# Fitting an antibody to a lysine-rich nuclease surface

Lysine and arginine pose a double problem for a binder: their charged tips need water or polar partners, while their hydrocarbon stems can pack against nonpolar groups. This site, on an HNH nuclease domain-containing protein from Dorea, mixes both residues with tyrosines on a largely helical surface.

Target sequence: MEEAEFPKCRIYLPTARKLQSRNIKIRYKTLRDVSNRFISRKDVRKYIFEQKGKKCYLCGSEKDLQIDHIISVYKGAKEMISCDIINSYGNLMPICRKCNAQKSVEEL

Starting antibody Fv: VH: QVQLQQPGAELVMPGASVKLSCKASGYTFTNSFMHWVKQRPGEGLEWIGEILTENGETNDNQKFKGKATLTVDKSSSTAYMQLSSLTSEDSAVYYCARVLLDDDNLGAMDYWGQGTSVTVSS VL: DIQMTQSPSSLSASLGGKVTITCKASQDIEKQLAWYQHKPGKGPRLLIHYASTLQPGIPSRFSGSGSGRDYSFSISNLEPVDIATYYCLQYDDGDTFGAGTKLELK

The two are predicted to dock like this:
């Protein structure tokens, strides 16, 4: 469920070519760099925190909030999922630094 | 400065499991893939798989499905490979090798450990 | 899976000479090919990546070329330290080593 006013992740032709590479490492680095830039934008952070709450979706903490990709950037690269879907409103959730770190350790 | 430290040798019993370690230092561990490579005595190099160190996602050689399991511990900058149900076919040297996520060398294993010699006793 | 056919399996060559090793991929790998040197008791050493780009510190007597499916690796002015087994690796889709070429000097 994407809001009509949610910012768009803009991709230019050289980046689009890299996202189609058969080399998963090229796809992953490219998608990660684009996605990190996108979720760092003030307008994106403001929209997500205003619409989904300024608190961690896992524990409710309001401290040190980041944005989490529900479908991971790596999975997006591996399965060639578009940047528009990976960086869509529906795939982005507020998460605190602590839960984000715990989530990564558990999955390792 | 870059190091990938592997134990020199492991002696294991048939049917058992072993967990091999690869401790990285001197670079940003989480900006890389770690690869594992097998070499049996007198044979060539064989790719086992790769793991994204940031989140533990893997891409494995189908030949090693059910045999090798790759994991990482980000807090200690250590990659692991567990070999299960060991047989004499698993007696080999096992290397870890890194691939950095940078623009100049995407995909090539540019630094290797010295290898762990695994011997499955008969 | 991408297969790599490396030829020859072994070579014997004289000091100061030149050798050439080839690898053929089962499909176009877009120059995503590396060459490794492997000596007993040590980890492999990356010599060349992206078909032709020398790693820092590798002597210019090592060279690589090729595109599509067909790749070549050469060592000129052979030295005793070049006694090793050499492998190509494709890294376009997964990773696949060639079978290796054992180089002996005589």
């Amino acid at each position: 469920m994407e809001e009509a006013e949610f910012p768009k992740c803009r991709i230019y032709l050289p980046t689009a070519r890299k996202l189609q590479s058969r080399n998963i490492k090229i796809r992953y680095k490219t998608l990660r760099d684009v996605s990190n830039r996108f979720i760092s934008r003030k307008d994106v952070r403001k929209y997500i925190f205003e619409q989904k709450g300024k608190k961690c979706y896992l524990c409710g903490s309001e401290k040190d909030l980041q944005i989490d990709h529900i479908i991971s950037v790596y999975k997006g690269a591996k399965e060639m999922i578009s940047c528009d879907i990976i960086n869509s409103y529906g795939n982005l959730m507020p998460i605190c630094r602590k839960c984000n770190a715990q989530k990564s350790v558990e999955e390792l | 400065q870059v190091q990938l430290q592997q134990p020199g040798a492991e002696l294991v019993m048939p049917g058992a499991s072993v967990k091999l370690s690869c401790k990285a230092s001197g670079y940003t561990f989480t900006n890389s893939f770690m690869h594992w490579v097998k070499q049996r005595p007198g044979e060539g190099l064989e790719w086992i798989g790769e793991i994204l160190t940031e989140n533990g996602e893997t891409n494995d050689n189908q030949k090693f499905k059910g045999k090798a399991t790759l994991t990482v511990d980000k807090s200690s900058s250590t990659a692991y490979m567990q070999l299960s149900s060991l047989t004499s076919e698993d007696s080999a040297v096992y290397y870890c090798a890194r691939v950095l996520l940078d623009d100049d060398n995407l995909g090539a294993m540019d630094y290797w450990g010295q290898g762990t010699s695994v011997t499955v006793s008969s | 899976d991408i297969q790599m056919t490396q030829s020859p399996s072994s070579l014997s060559a004289s000091l100061g000479g030149k050798v050439t090793i080839t690898c053929k991929a089962s499909q176009d790998i877009e120059k995503q090919l590396a060459w490794y040197q492997h000596k007993p008791g040590k980890g492999p050493r990356l010599l060349i990546h992206y078909a032709s780009t020398l790693q820092p510190g590798i002597p210019s007597r090592f060279s690589g070329s090729g595109s599509g499916r067909d790749y070549s690796f050469s060592i000129s002015n052979l030295e005793p330290v070049d006694i090793a087994t050499y492998y190509c690796l494709q890294y376009d889709d997964g990773d696949t080593f060639g079978a290796g070429t054992k180089l002996e000097l005589k």

All structures and binding effects here come from prediction and are plausible estimates, not measurements. Antibody residues are marked HC (heavy chain) or LC (light chain) and numbered sequentially along each chain; unmarked residues are the target's. Each variant is built on, and compared with, the best design so far.

## HC L52Y + LC D95Y

Would HC L52Y + LC D95Y be worth keeping?

Result: No, predicted binding declines sharply. HC Leu52, in CDR-H2, packs against Tyr28 and Tyr74, while LC Asp95, in CDR-L3, has no stable contact. The variant cannot be placed reliably on the target, so contacts offer no explanation.

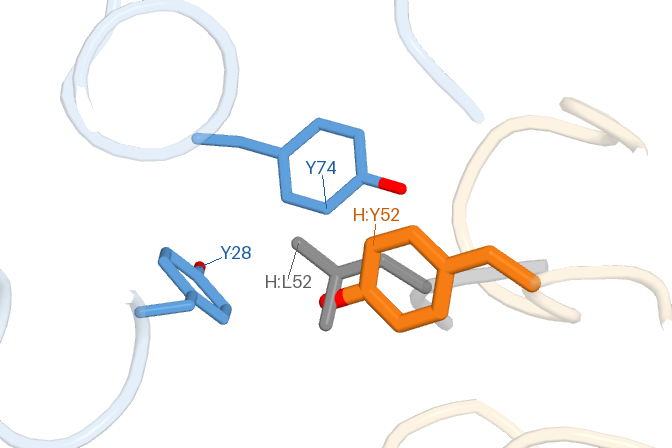
HC L52Y near Tyr28 and Tyr74, with the old side chain gray, the new one orange and target residues blue. The close-ups each come from a single predicted structure, whose polar contacts are dashed; a bond that most other predictions lack is treated as absent in the text.

## HC N105D + HC G107Y

How does HC N105D + HC G107Y change binding?

Result: It boosts predicted binding, and both mutations are kept. In CDR-H3, HC Gly107 only grazes Lys25, whereas tyrosine lies against Lys25, Ile26 and Lys29, plausibly covering their nonpolar parts. HC 105 makes no lasting contact as either residue. Nearby, HC Asp104 gains a salt bridge to Lys29, though it approaches the like-charged Asp33, and HC Leu106 lets go of Asn23 and Ile26.

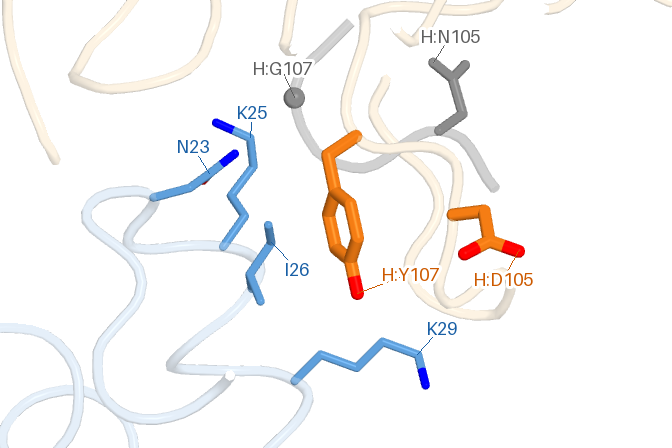
HC G107Y + HC N105D with Asn23, Lys25, Ile26 and Lys29.

## HC T58S + LC D92N

Is HC T58S + LC D92N harmful or helpful to the complex?

Result: Helpful, by prediction, so both carry forward. LC Asn92 trades aspartate's salt bridge with Arg22 for a hydrogen bond, retaining the packing there and the backbone bond to Asn23. In CDR-H2, HC Ser58 loses threonine's backbone hydrogen bond to Lys78. These contacts do not explain the gain.

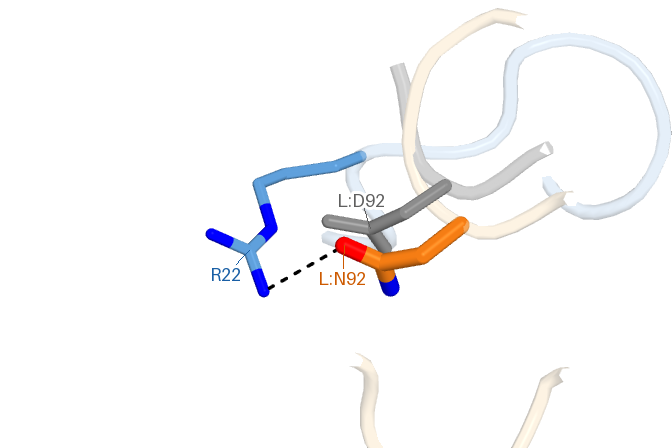
LC D92N beside Arg22.

## HC Y107S + LC N92S

Would adopting HC Y107S + LC N92S pay off?

Result: No, modelled binding declines. HC Ser107 hydrogen-bonds to Asn23 but gives up tyrosine's packing on Lys25, Ile26 and Lys29. LC Ser92 keeps the backbone bond to Asn23 and loses Arg22. Both serines are probably too short to cover these surfaces.

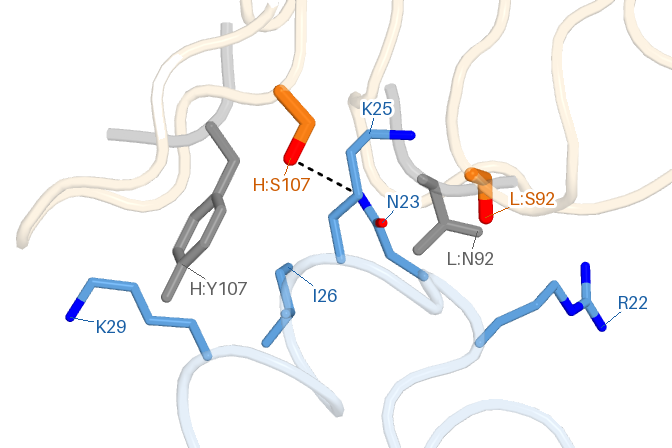
HC Y107S + LC N92S with Arg22, Asn23, Lys25, Ile26 and Lys29.

## HC L52I + HC E54N

What does HC L52I + HC E54N do to binding?

Result: It erodes predicted binding. HC Ile52 meets Tyr28 and Tyr74 as leucine does, and HC 54 only brushes the target either way. Losing an acid near a basic surface might matter, but the contacts show no clear cause.

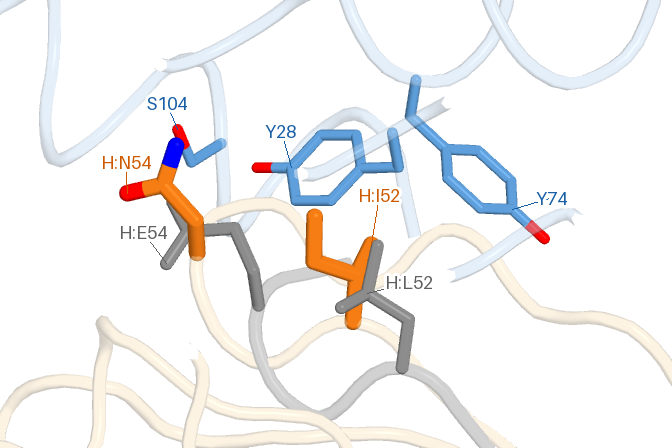
HC L52I + HC E54N with Tyr28, Tyr74 and Ser104.

## HC L52V + HC N55L

Does HC L52V + HC N55L help or harm the complex?

Result: It is predicted to help, and this becomes the best design so far. HC Val52 still packs against Tyr28 and Tyr74, and HC Leu55 joins it where asparagine made only glancing contact. A broader nonpolar patch against the two rings is a likely benefit. HC Phe33 also reaches Tyr28, and HC Glu57 hydrogen-bonds to Ser72.

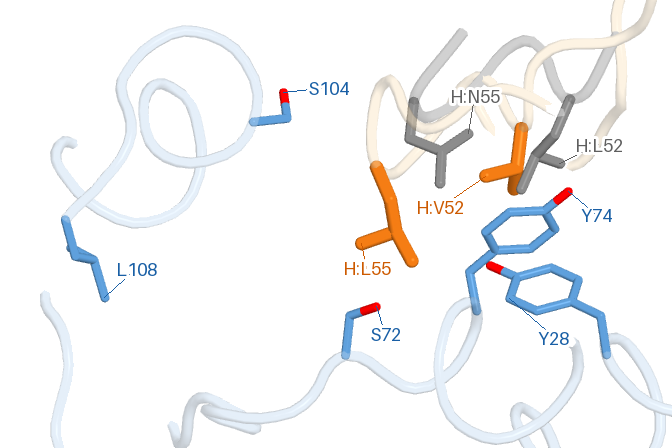
HC N55L + HC L52V with Tyr28, Ser72, Tyr74, Ser104 and Leu108.

## HC L101F + HC D104L

Is HC L101F + HC D104L worth adopting?

Result: No, computed binding weakens. In CDR-H3, HC Phe101 touches the same Tyr28 and Lys29 as leucine. HC Leu104 forfeits aspartate's salt bridges to Lys18 and Lys29 and finds no replacement, making it the likelier cause.

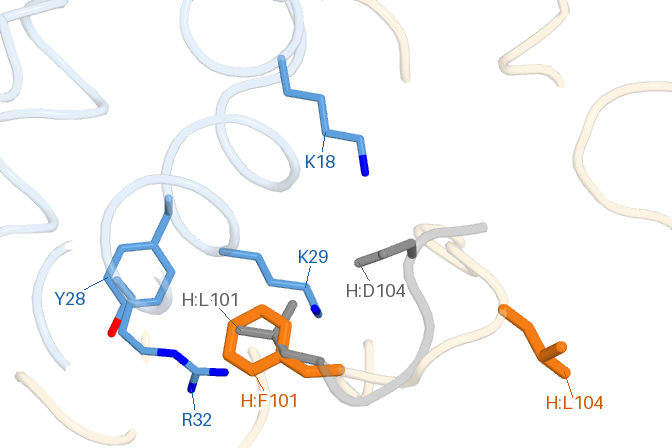
HC L101F + HC D104L with Lys18, Tyr28, Lys29 and Arg32.

## HC D103G + HC Y107L

How is binding affected by HC D103G + HC Y107L?

Result: It is expected to weaken. HC 103 only skims Lys29, before and after. HC Leu107 retains Lys25 and Ile26 but lacks tyrosine's contact with Lys29. That shorter reach may matter, as may glycine's flexibility and the lost charge.

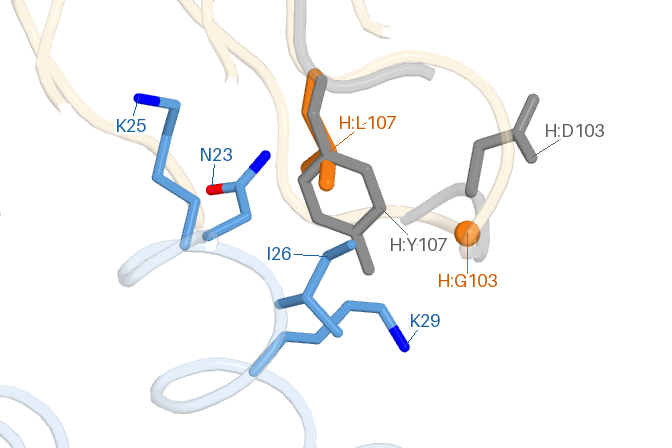
HC Y107L + HC D103G with Asn23, Lys25, Ile26 and Lys29.

## HC D104Q + HC Y107L

Is HC D104Q + HC Y107L helpful or harmful?

Result: Harmful, in the prediction. Neutral HC Gln104 cannot preserve the salt bridges to Lys18 and Lys29, while HC Leu107 and HC Leu101 both lose their packing on Lys29. Leaving that lysine with so few partners probably contributes.

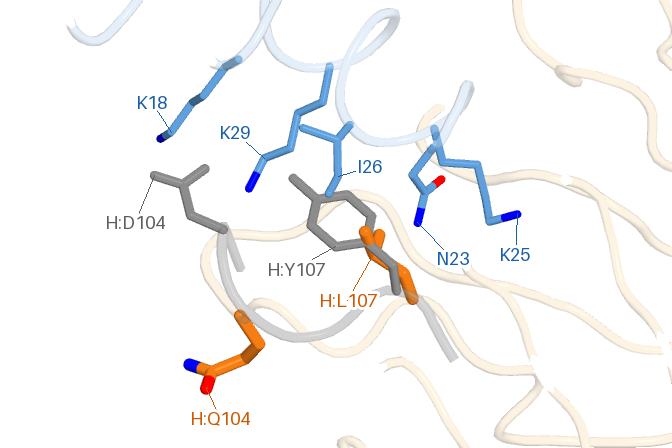
HC Y107L + HC D104Q with Lys18, Asn23, Lys25, Ile26 and Lys29.

## HC Y107F + LC Y91A

Should HC Y107F + LC Y91A be kept?

Result: No, predicted binding drops. HC Phe107 preserves tyrosine's packing, and LC Ala91, in CDR-L3, keeps the backbone hydrogen bond to Asn23. However, HC Asp104 loses both salt bridges, HC Asp103 takes over Lys29 close to Asp33, and LC Asn92 loses its backbone bond to Asn23. Either the missing hydroxyl or the missing ring could be unsettling the loops.

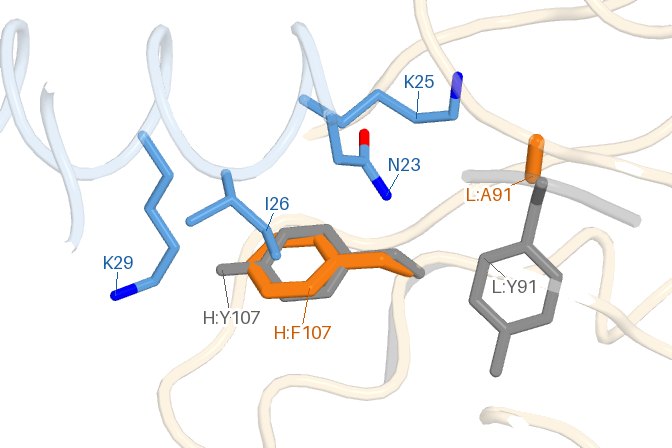
HC Y107F + LC Y91A with Asn23, Lys25, Ile26 and Lys29.

## HC N31Y + HC L55T

What effect does HC N31Y + HC L55T have on binding?

Result: It erodes modelled binding. In CDR-H1, HC Tyr31 loses asparagine's hydrogen bond to Arg32. The smaller, more polar HC Thr55 gives up leucine's packing on Tyr28 and Tyr74. A new salt bridge from HC Glu54 to Arg32 apparently cannot compensate.

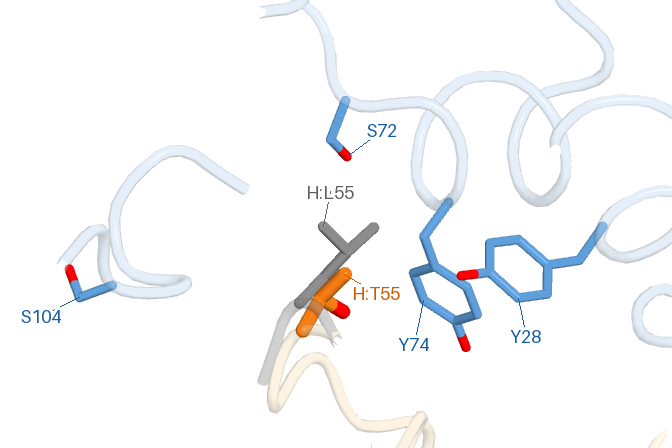
HC L55T with Tyr28, Ser72, Tyr74 and Ser104.

## HC D104E + LC E30A

Does HC D104E + LC E30A harm or help the complex?

Result: Neither; it is predicted to be roughly neutral and is not carried forward. HC Glu104 loses the salt bridges to Lys18 and Lys29, and LC Ala30, in CDR-L1, loses the one to Arg22. Neighbors may compensate: HC Asp103 pairs with Lys29, and LC Gln27 hydrogen-bonds to Arg22.

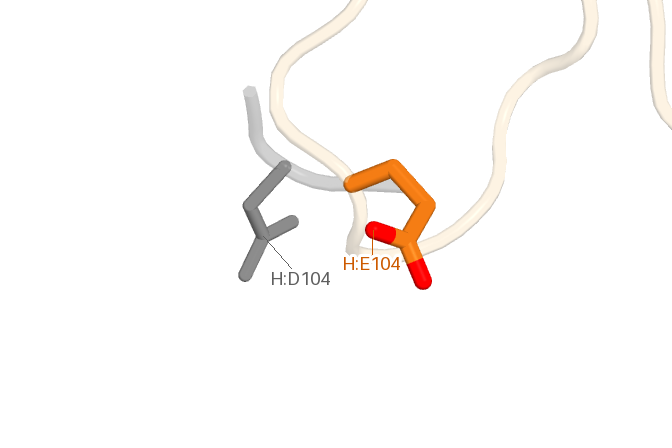
HC D104E, with the old binder laid onto the new pose and no target residue close enough to draw.

## LC Y91E + LC N92D

Would LC Y91E + LC N92D be worth retaining?

Result: No, predicted binding falls steeply. Both backbone bonds to Asn23 persist, and LC Asp92 restores a salt bridge to Arg22, so the contacts do not account for the fall. Removing a ring and crowding acids into CDR-L3 are possible causes.

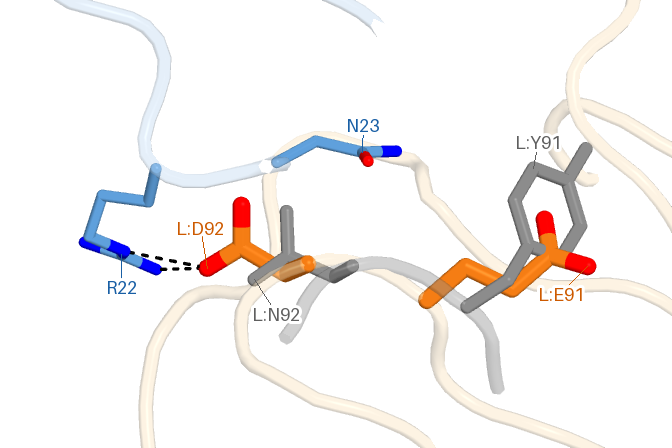
LC N92D + LC Y91E with Arg22 and Asn23.

## HC G56R + HC Y107S

How does HC G56R + HC Y107S alter binding?

Result: It greatly erodes computed binding. HC Ser107 again exchanges packing on Lys25, Ile26 and Lys29 for a hydrogen bond to Asn23. HC Arg56 packs against Ser104 and Val105, where glycine only grazes Ser104, but it may strain CDR-H2 and brings positive charge toward a basic site.

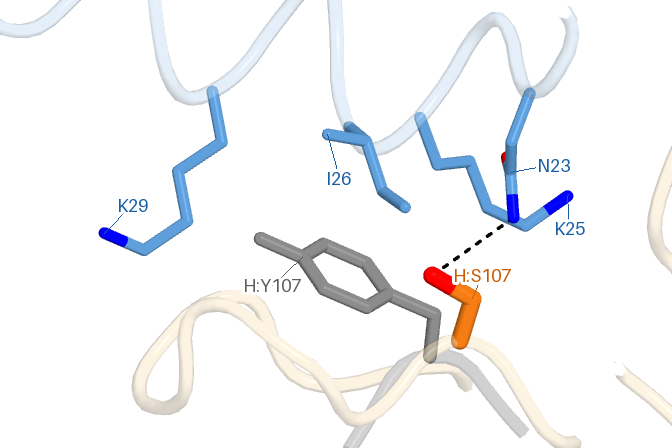
HC Y107S with Asn23, Lys25, Ile26 and Lys29.

## HC V52Q + LC D95Y

Is HC V52Q + LC D95Y harmful or helpful?

Result: Very harmful, by prediction. Polar HC Gln52 still meets Tyr28 and Tyr74, but HC Leu55 loses Tyr28 and HC Glu57 loses Ser72. LC Asp95 by now forms a salt bridge with Lys25, which tyrosine reduces to a hydrogen bond. Both variants containing LC D95Y fare badly, but both also change HC 52, so the causes cannot be separated.

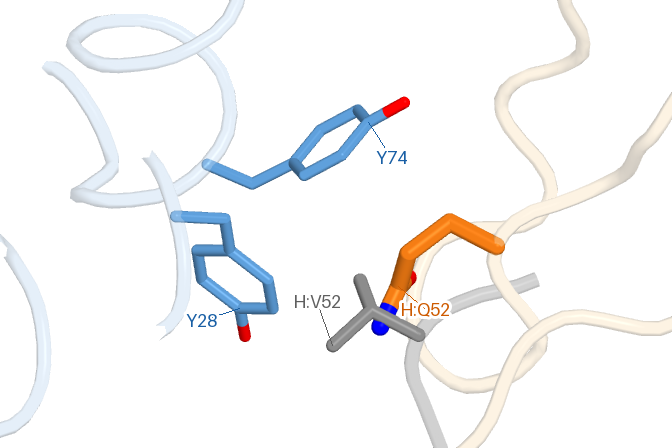
HC V52Q with Tyr28 and Tyr74.

## What this target wants from a binder

The best design overall carries HC L52V + HC N55L + HC T58S + HC N105D + HC G107Y + LC D92N. It is predicted to bind far better than the start, with a confidently modelled interface.

Final sequence: VH: QVQLQQPGAELVMPGASVKLSCKASGYTFTNSFMHWVKQRPGEGLEWIGEIVTELGESNDNQKFKGKATLTVDKSSSTAYMQLSSLTSEDSAVYYCARVLLDDDDLYAMDYWGQGTSVTVSS VL: DIQMTQSPSSLSASLGGKVTITCKASQDIEKQLAWYQHKPGKGPRLLIHYASTLQPGIPSRFSGSGSGRDYSFSISNLEPVDIATYYCLQYNDGDTFGAGTKLELK

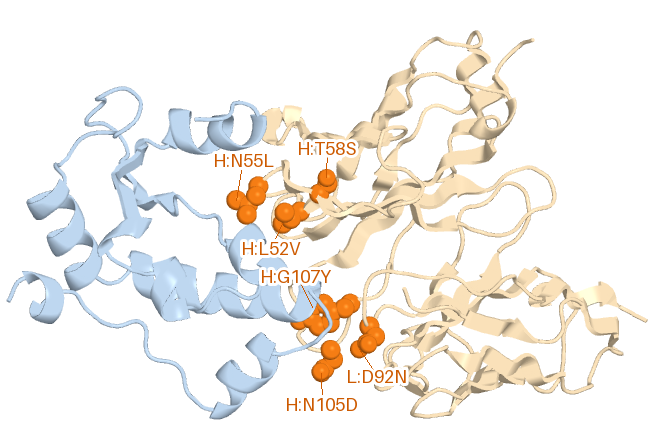
The final complex, with the target pale blue, the binder pale orange and side chains that differ from the start as orange spheres.

Because the mutations come in pairs, single-position preferences are inferences. The predictions favor nonpolar cover for Tyr28 and Tyr74, supplied by HC Phe33, HC Val52 and HC Leu55, with HC Leu101 spanning Tyr28 and Lys29. They also favor tyrosine at HC 107, lying across Lys25, Ile26 and Lys29.

Acids are favored where they meet lysine tips: HC Glu50 and LC Asp95 at Lys25, and HC Asp104 at Lys18 and Lys29, although HC Asp103 may stand in at Lys29. Neutral polar groups complete the interface, with HC Asn31 at Arg32, LC Asn92 against Arg22, and LC Gln32 and the CDR-L3 backbone at Asn23. The salt bridge from LC Glu30 appears replaceable.

The predictions discourage shrinking HC 107, removing the charge at HC 104 or LC 95, placing large or polar residues at HC 52, and replacing HC Leu55 or LC Tyr91. Adding acid is no general remedy either, even on this basic surface: the variant with acids at both LC 91 and LC 92 gains a salt bridge yet is predicted to bind far worse.